Client: The target is a bacterial protein, the cytotoxic translational repressor of a toxin-antitoxin stability system. Its site mixes greasy side chains and exposed strand backbone with many acidic residues. How can a binder cover that surface without burying charges unpaired?

The target sequence is MKVQTTGPFDKDYQSLPETVQAQAEKQLTTLLENPHHPSLRIKKIKGHPYVWEGRITKSYRFTFQIVGEVYLLRRIGTHDILKTP

The starting 87-residue minibinder is DEEREELRRTVEEILRLSRAVRRYGRRRPAKEKDPELKELYKSFNAFLMRMYAAKLREGVKRGDIRALRRLRNSFRRRLEELKRAVQ

Computed backbone of the complex, before any changes:
Amino acid sequence: MKVQTTGPFDKDYQSLPETVQAQAEKQLTTLLENPHHPSLRIKKIKGHPYVWEGRITKSYRFTFQIVGEVYLLRRIGTHDILKTP
Amino acid sequence: DEEREELRRTVEEILRLSRAVRRYGRRRPAKEKDPELKELYKSFNAFLMRMYAAKLREGVKRGDIRALRRLRNSFRRRLEELKRAVQ
């Protein structure tokens, strides 16, 4: 598996508070090494087939697709990103 | 003046750390025998370096010494993680 990001994800990430960026770095590393880790709270997003949600912090989430052997990171931010995952 | 000099010193340290992180970031996947894990480390390090580079450009553009100090600390933390991972 490897990671790729989208333009929206990169823009979202750069807008995050720095403490959230540090936690995102940790959680994204966890996703790549152990995708079943319970802290990730991975689940599907209703109404958006092939898009998954994962947890950064209590208030921050990220979204991704699995395309072949690639995690395609789509959005990262507060729960509002789930309106446009 | 003192603020300009501190900005310059902070940017210089960030550039030194950036070179070290790139060097150690290449060593981790080079030592890894598992091809899947090797690609994982390479792609993730590339993403982080893109994000750090964007932060550096913006911090320098704005003269934001607080943002640059935080970026320096992020590089220091990353470097220590990489050093531990290859030792």

Consultant: Mostly, it lays its second helix across the site, surrounding hydrophobic side chains with polar ones. Every structure and outcome here is computed rather than measured. Each round is compared with the baseline, the best design so far, and only mutations that improve on it carry forward.

Client: What would you expect from p.Met51Ala with p.Arg70Ala in the binder?

Consultant: Expect weaker binding. Met51 rests against target Asp10 and Tyr13, while Arg70, on the third helix, forms a salt bridge with target Glu18. The variant has no reliable pose. Alanine presumably reaches neither patch, but either mutation could be responsible.

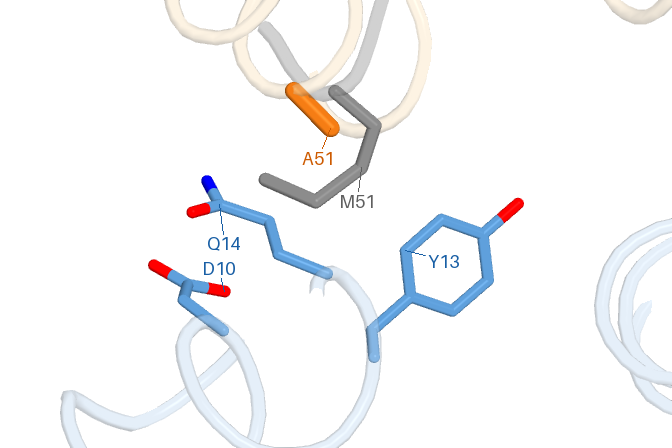
The p.Met51Ala site, with the old side chain gray, the new one orange, and target Asp10, Tyr13 and Gln14 blue. Throughout, dashed lines are the polar contacts of just the one model drawn; the text counts only contacts that most of the models share.

Client: Does p.Leu48Gln gain or lose affinity?

Consultant: It loses predicted affinity. Leu48 lies against target Glu25, and the variant cannot be placed confidently. Despite the charged neighbor, nonpolar packing seems preferred here.

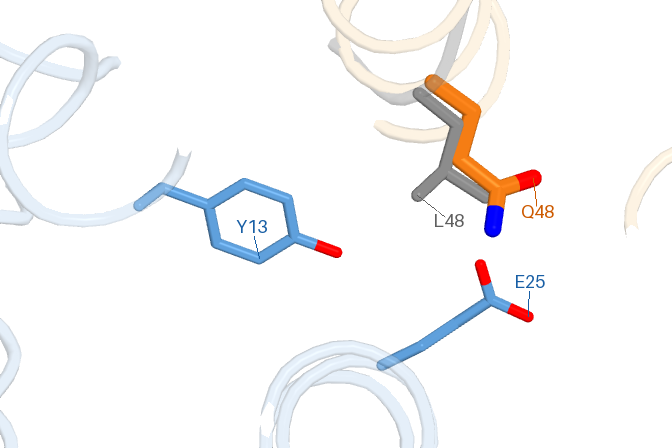
The p.Leu48Gln variant laid onto the earlier pose, near target Tyr13 and Glu25.

Client: If I introduce p.Phe44Asp and p.Tyr52Trp, does binding go down?

Consultant: Yes, predicted binding drops, leaving the pose uncertain. Phe44 covers target Leu28, Thr29 and Leu32, and Tyr52 hydrogen-bonds to target Glu25. A carboxylate among leucines could hurt, as could losing the tyrosine hydroxyl.

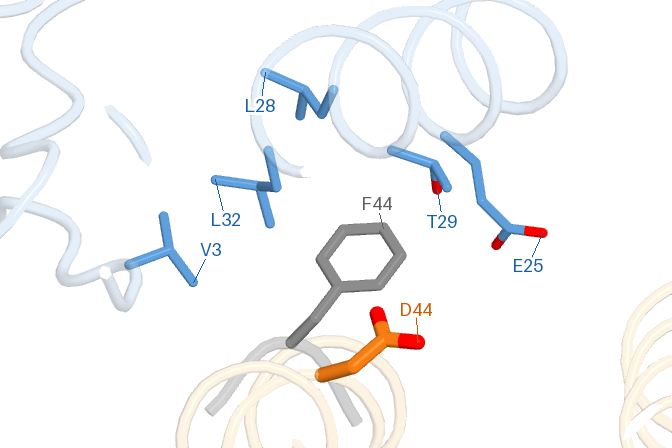
The p.Phe44Asp mutation laid onto the earlier pose, facing target Leu28, Thr29 and Leu32.

Client: Does p.Asp34Asn tend to improve or spoil binding?

Consultant: It improves predicted binding and joins the baseline. Neither side chain at this loop position steadily touches the target. Elsewhere, binder Tyr41 gains a hydrogen bond to target Glu33, binder Met51 reaches target Gln14, and binder Phe44 leaves target Thr29. The benefit appears indirect.

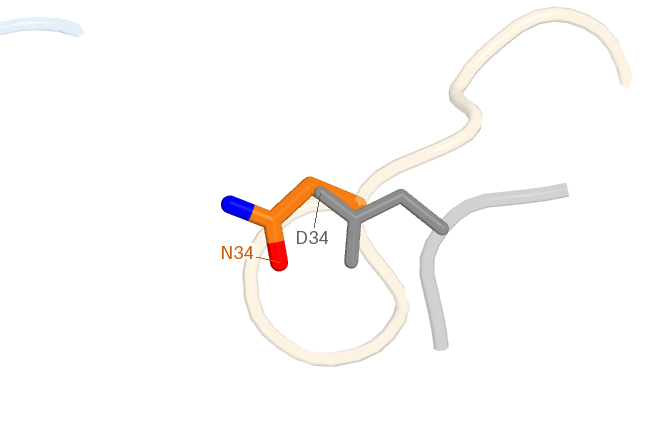
The p.Asp34Asn site, with no target residue close enough to draw.

Client: Is it true that p.Arg50Gln leaves binding unaffected?

Consultant: No, modelled binding falls sharply, with no dependable pose. Arg50 hydrogen-bonds to target Thr5 and pairs with target Asp10. Shorter, neutral glutamine cannot form that salt bridge, which may explain the loss.

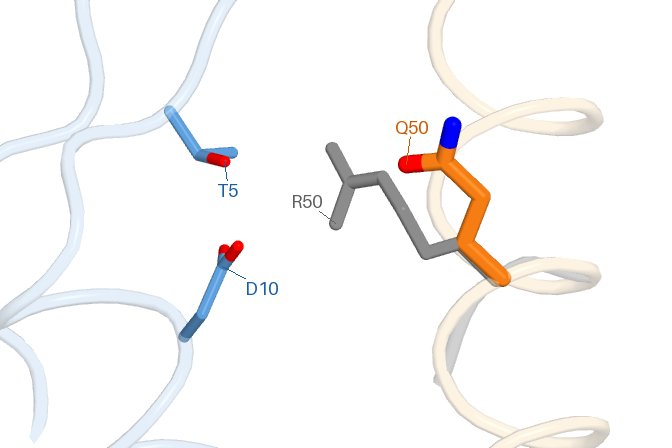
The p.Arg50Gln variant laid onto the earlier pose, beside target Thr5 and Asp10.

Client: Is binding lower or higher after p.Leu40Tyr?

Consultant: Much lower, as predicted, and the pose is unresolved. Leu40 nestles among target Met1, Lys2, Leu32 and Tyr71, sharing a backbone hydrogen bond with that methionine. Tyrosine may be too bulky for this fit.

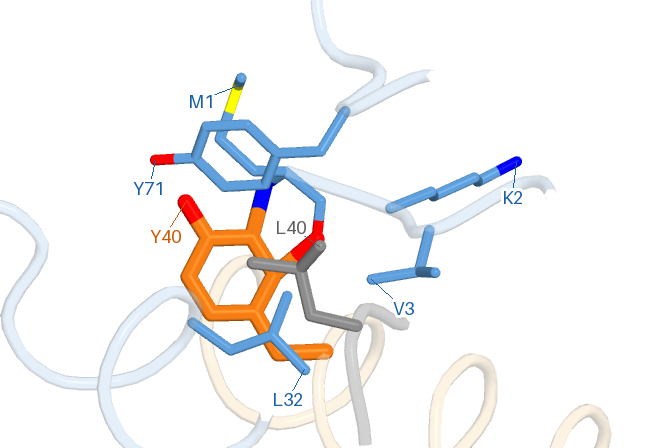
The p.Leu40Tyr site among target Met1, Lys2, Leu32 and Tyr71.

Client: What should I expect from p.Ser43Thr?

Consultant: Expect much weaker binding. Ser43 sits against target Lys2 and Val3, hydrogen-bonding to the valine's backbone. Threonine keeps a hydroxyl yet yields no reliable pose, suggesting there is little room for its extra methyl.

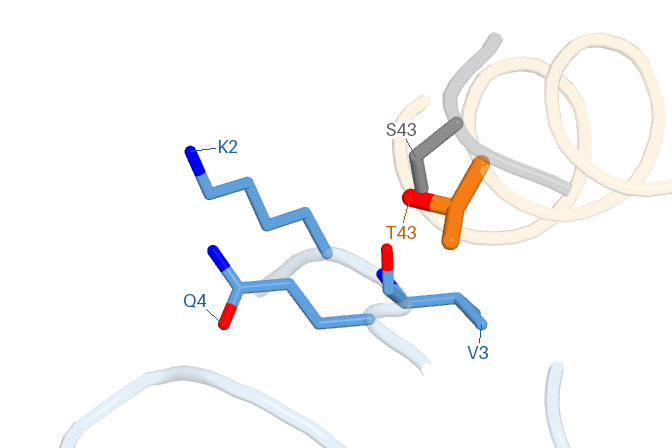
The p.Ser43Thr variant laid onto the earlier pose, beside target Lys2, Val3 and Gln4.

Client: Does p.Glu36Arg with p.Lys55Arg gain or lose affinity?

Consultant: It gains greatly in predicted affinity, and both enter the baseline. Position 36 still touches target Met1 but no longer puts a negative charge near target Glu69. Arg55 keeps the hydrogen bond to target Gln21 and adds packing and a salt bridge with target Glu18. Both plausibly suit this acidic surface, though their contributions cannot be separated.

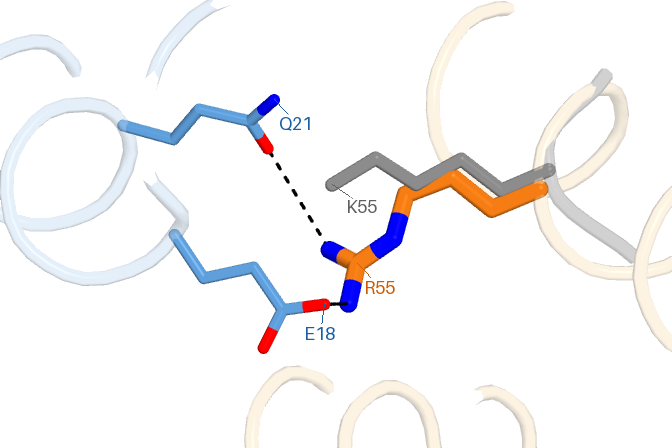
The p.Lys55Arg site with target Glu18 and Gln21.

Client: If I add p.Arg28Ser and p.Phe44Tyr, does binding go down?

Consultant: Yes, steeply in the prediction. Position 28, on the first helix, stops grazing target Thr29 and Glu33. Tyr44 retains the leucine contacts and hydrogen-bonds to the backbone of target Glu25, but binder Arg36 and Arg55 lose packing. An added hydrogen bond need not mean a better interface.

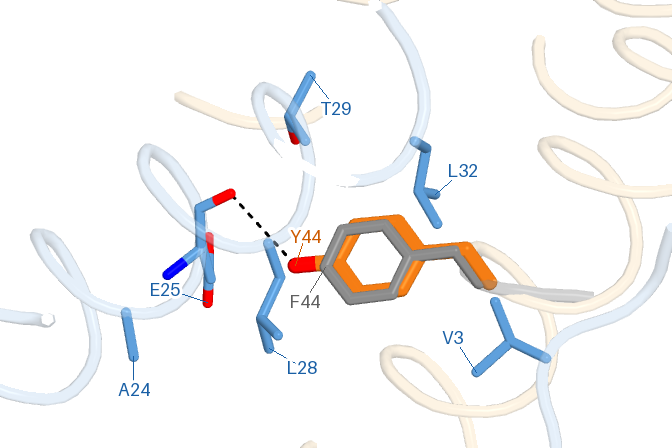
The p.Phe44Tyr site with target Glu25, Leu28 and Leu32.

Client: Do p.Leu40Gln and p.Arg77Ile improve or spoil binding?

Consultant: They are predicted to spoil it. Gln40 keeps only target Leu32, losing the backbone hydrogen bond, while Ile77 gives up a faint contact with target Ala22. New packing elsewhere apparently fails to compensate.

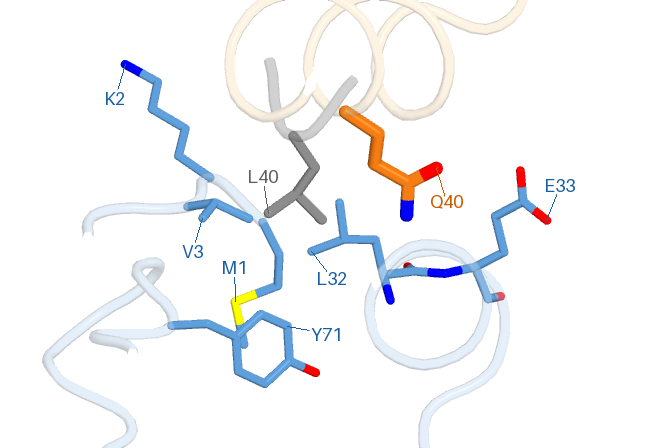
The p.Leu40Gln site with target Met1, Lys2, Leu32 and Tyr71.

Client: Would p.Met51Thr leave binding unaffected?

Consultant: No, computed binding drops heavily. Methionine spans target Asp10, Tyr13 and Gln14, whereas threonine reaches only the tyrosine. The salt bridge from binder Arg55 to target Glu18 also goes, although binder Arg77 gains one there. Side-chain length probably matters.

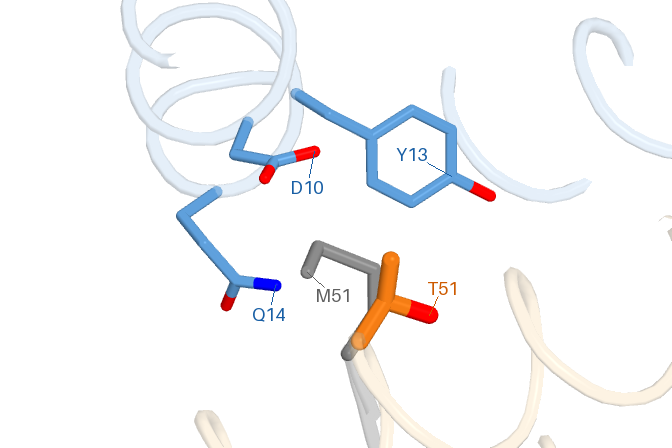
The p.Met51Thr site with target Asp10, Tyr13 and Gln14.

Client: Is binding lower or higher with p.Arg36Val and p.Arg78Thr?

Consultant: Far lower in the model, with no trustworthy pose. Arg36 leans on target Met1, and Arg78 just brushes target Glu25. Removing positive charges near an acidic target may cost more than these modest contacts suggest.

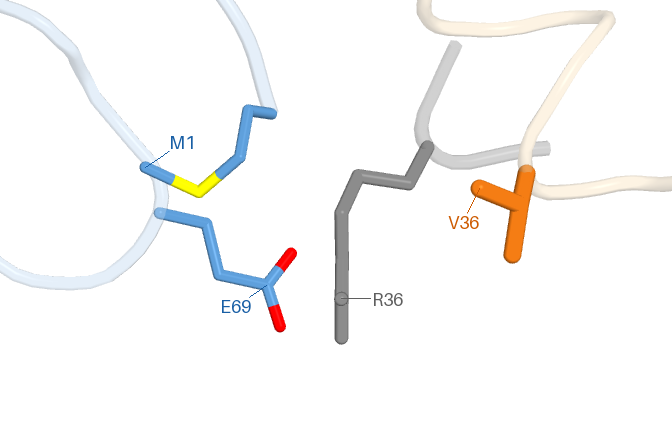
The p.Arg36Val site with target Met1 and Glu69.

Client: What would you expect from p.Ser43Asp with p.Met51Phe?

Consultant: Expect far weaker binding and an uncertain pose. Aspartate cannot ordinarily donate a hydrogen bond to the backbone of target Val3, and rigid phenylalanine may fit poorly beside target Tyr13. Either could be to blame.

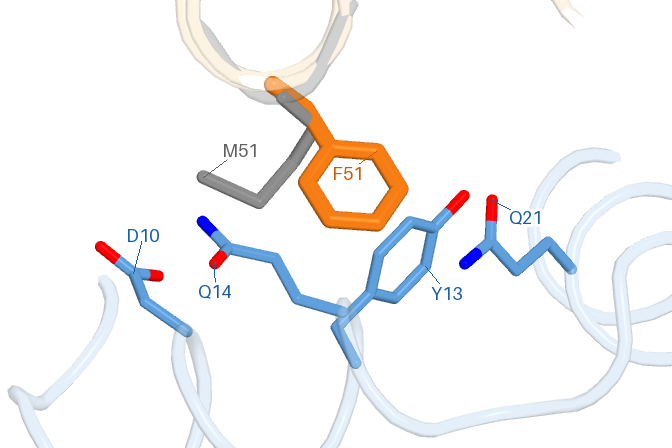
The p.Met51Phe mutation laid onto the earlier pose, near target Asp10, Tyr13 and Gln14.

Client: Does p.Phe44Leu with p.Leu48His gain or lose affinity?

Consultant: It loses much of its predicted affinity, and no clear pose emerges. Leucine may cover target Leu28 and Leu32 less fully, while histidine may disturb the packing against target Glu25.

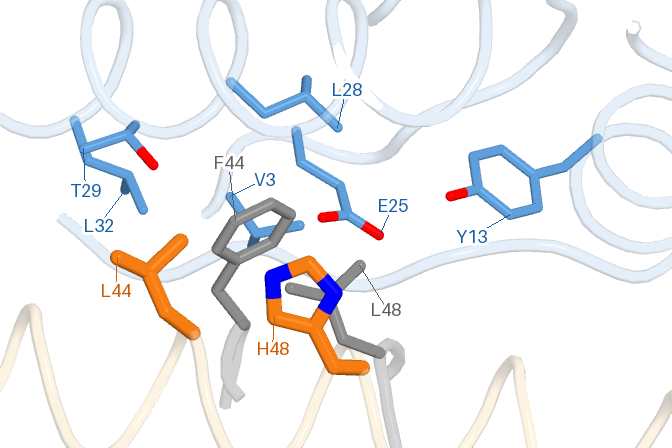
The p.Phe44Leu and p.Leu48His sites with target Glu25, Leu28 and Leu32.

Client: If I introduce p.Phe47Trp, does binding go down?

Consultant: No, predicted binding goes up, making this the baseline. Tryptophan keeps the contacts with target Thr5, Phe9 and Tyr13, reaches target Leu28 and hydrogen-bonds to target Asp10. A larger ring with an NH donor seems to suit this greasy patch and its acidic rim, even though binder Arg50 loses its hydrogen bond to target Thr5.

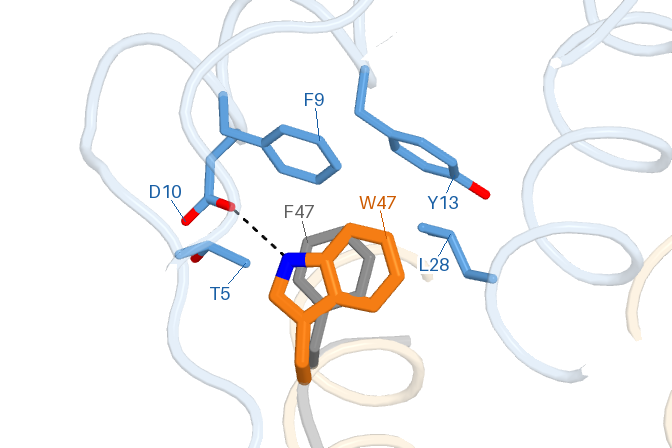
The p.Phe47Trp site with target Thr5, Phe9, Asp10, Tyr13 and Leu28.

Client: On this baseline, does p.Ser43Thr improve or spoil binding?

Consultant: It badly spoils predicted binding again, leaving no confident placement. Serine's fit against target Lys2 and Val3 appears just as restrictive.

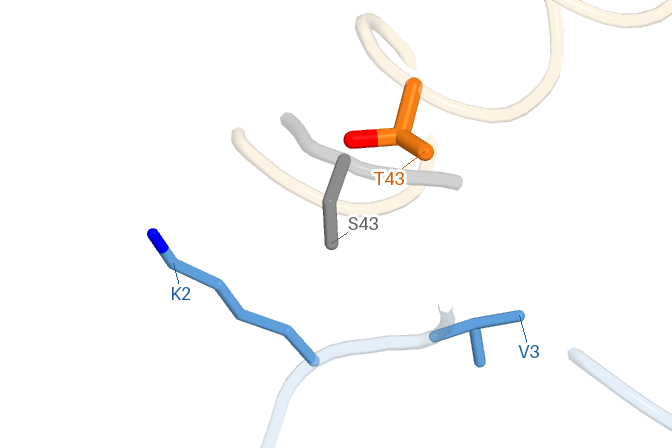
The p.Ser43Thr site with target Lys2 and Val3.

Client: Is binding unaffected by p.Met51Ser with p.Arg78Gln?

Consultant: No, it is predicted to fall sharply, without a settled pose. Met51 spans its usual patch, and its backbone now hydrogen-bonds to target Gln14. Arg78 has no steady contact, so lost methionine packing is the likelier cause, though charge could contribute.

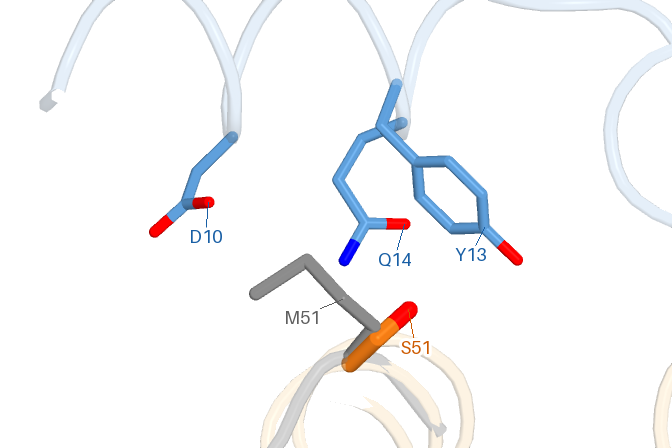
The p.Met51Ser mutation laid onto the earlier pose, near target Asp10, Tyr13 and Gln14.

Client: Is binding lower or higher after p.Ser43Thr with p.Met51Ser?

Consultant: Far lower by prediction, with the pose again in doubt. Shrinking the side chain beside target Tyr13 does not appear to offset the suspected crowding at target Val3.

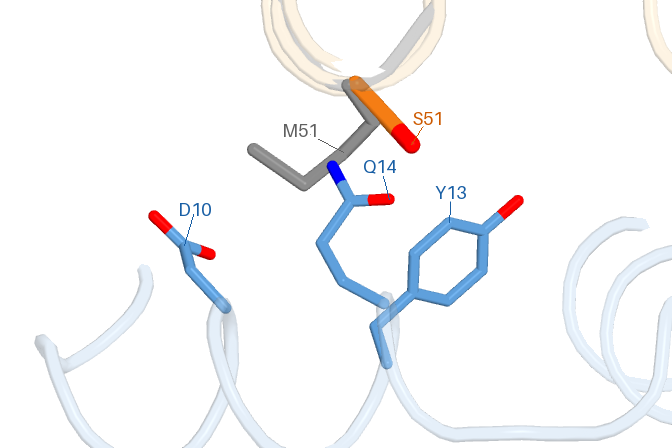
Target Asp10, Tyr13 and Gln14 around p.Met51Ser, laid onto the earlier pose.

Client: What should I expect from p.Tyr41Glu?

Consultant: Expect much weaker binding. Tyr41 rests on target Glu33 and hydrogen-bonds to it, whereas glutamate sets acid beside acid. Repulsion may also explain why binder Arg36 and Leu37 lose their packing.

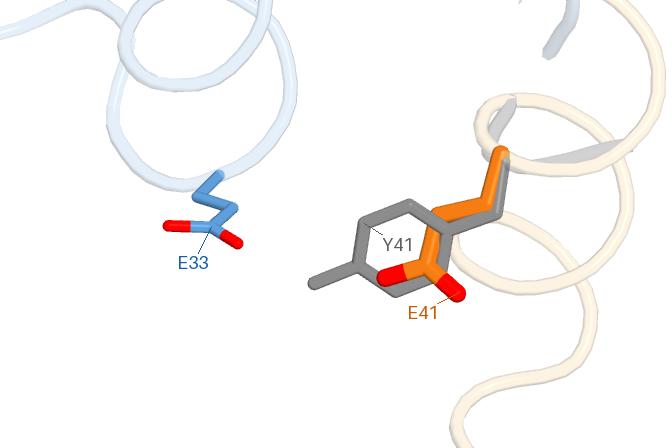
The p.Tyr41Glu site with target Glu33.

Client: Which design comes out best?

Consultant: The one carrying p.Asp34Asn, p.Glu36Arg, p.Phe47Trp and p.Lys55Arg. It is predicted to bind far better than the start, with a confidently modelled interface.

Its sequence is DEEREELRRTVEEILRLSRAVRRYGRRRPAKEKNPRLKELYKSFNAWLMRMYAARLREGVKRGDIRALRRLRNSFRRRLEELKRAVQ

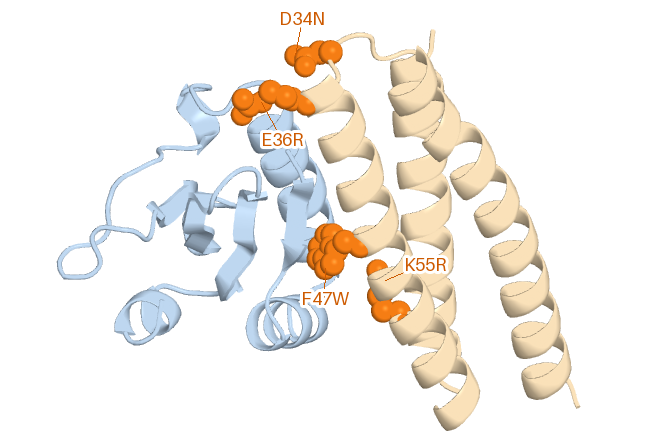
The final complex, with the target pale blue, the binder pale orange and side chains that differ from the start as orange spheres.

Client: So what does this target want from a binder?

Consultant: The predictions favor a closely fitted hydrophobic face on the binder's second helix: leucines at 40 and 48, phenylalanine at 44, tryptophan at 47 and long, flexible methionine at 51. Position 43 favors little serine against the target's strand backbone.

Around that core, they favor partners for the target's acids. Binder Tyr41 and Tyr52 hydrogen-bond to target Glu33 and Glu25, respectively. Arginines are favored at binder positions 36, 50 and 55, although Arg50 shows no steady contact in the final model, and neutral asparagine is preferred to aspartate at 34. On the binder, they argue against adding acids to the contact face, enlarging 43, shortening 51 or making the leucine positions polar.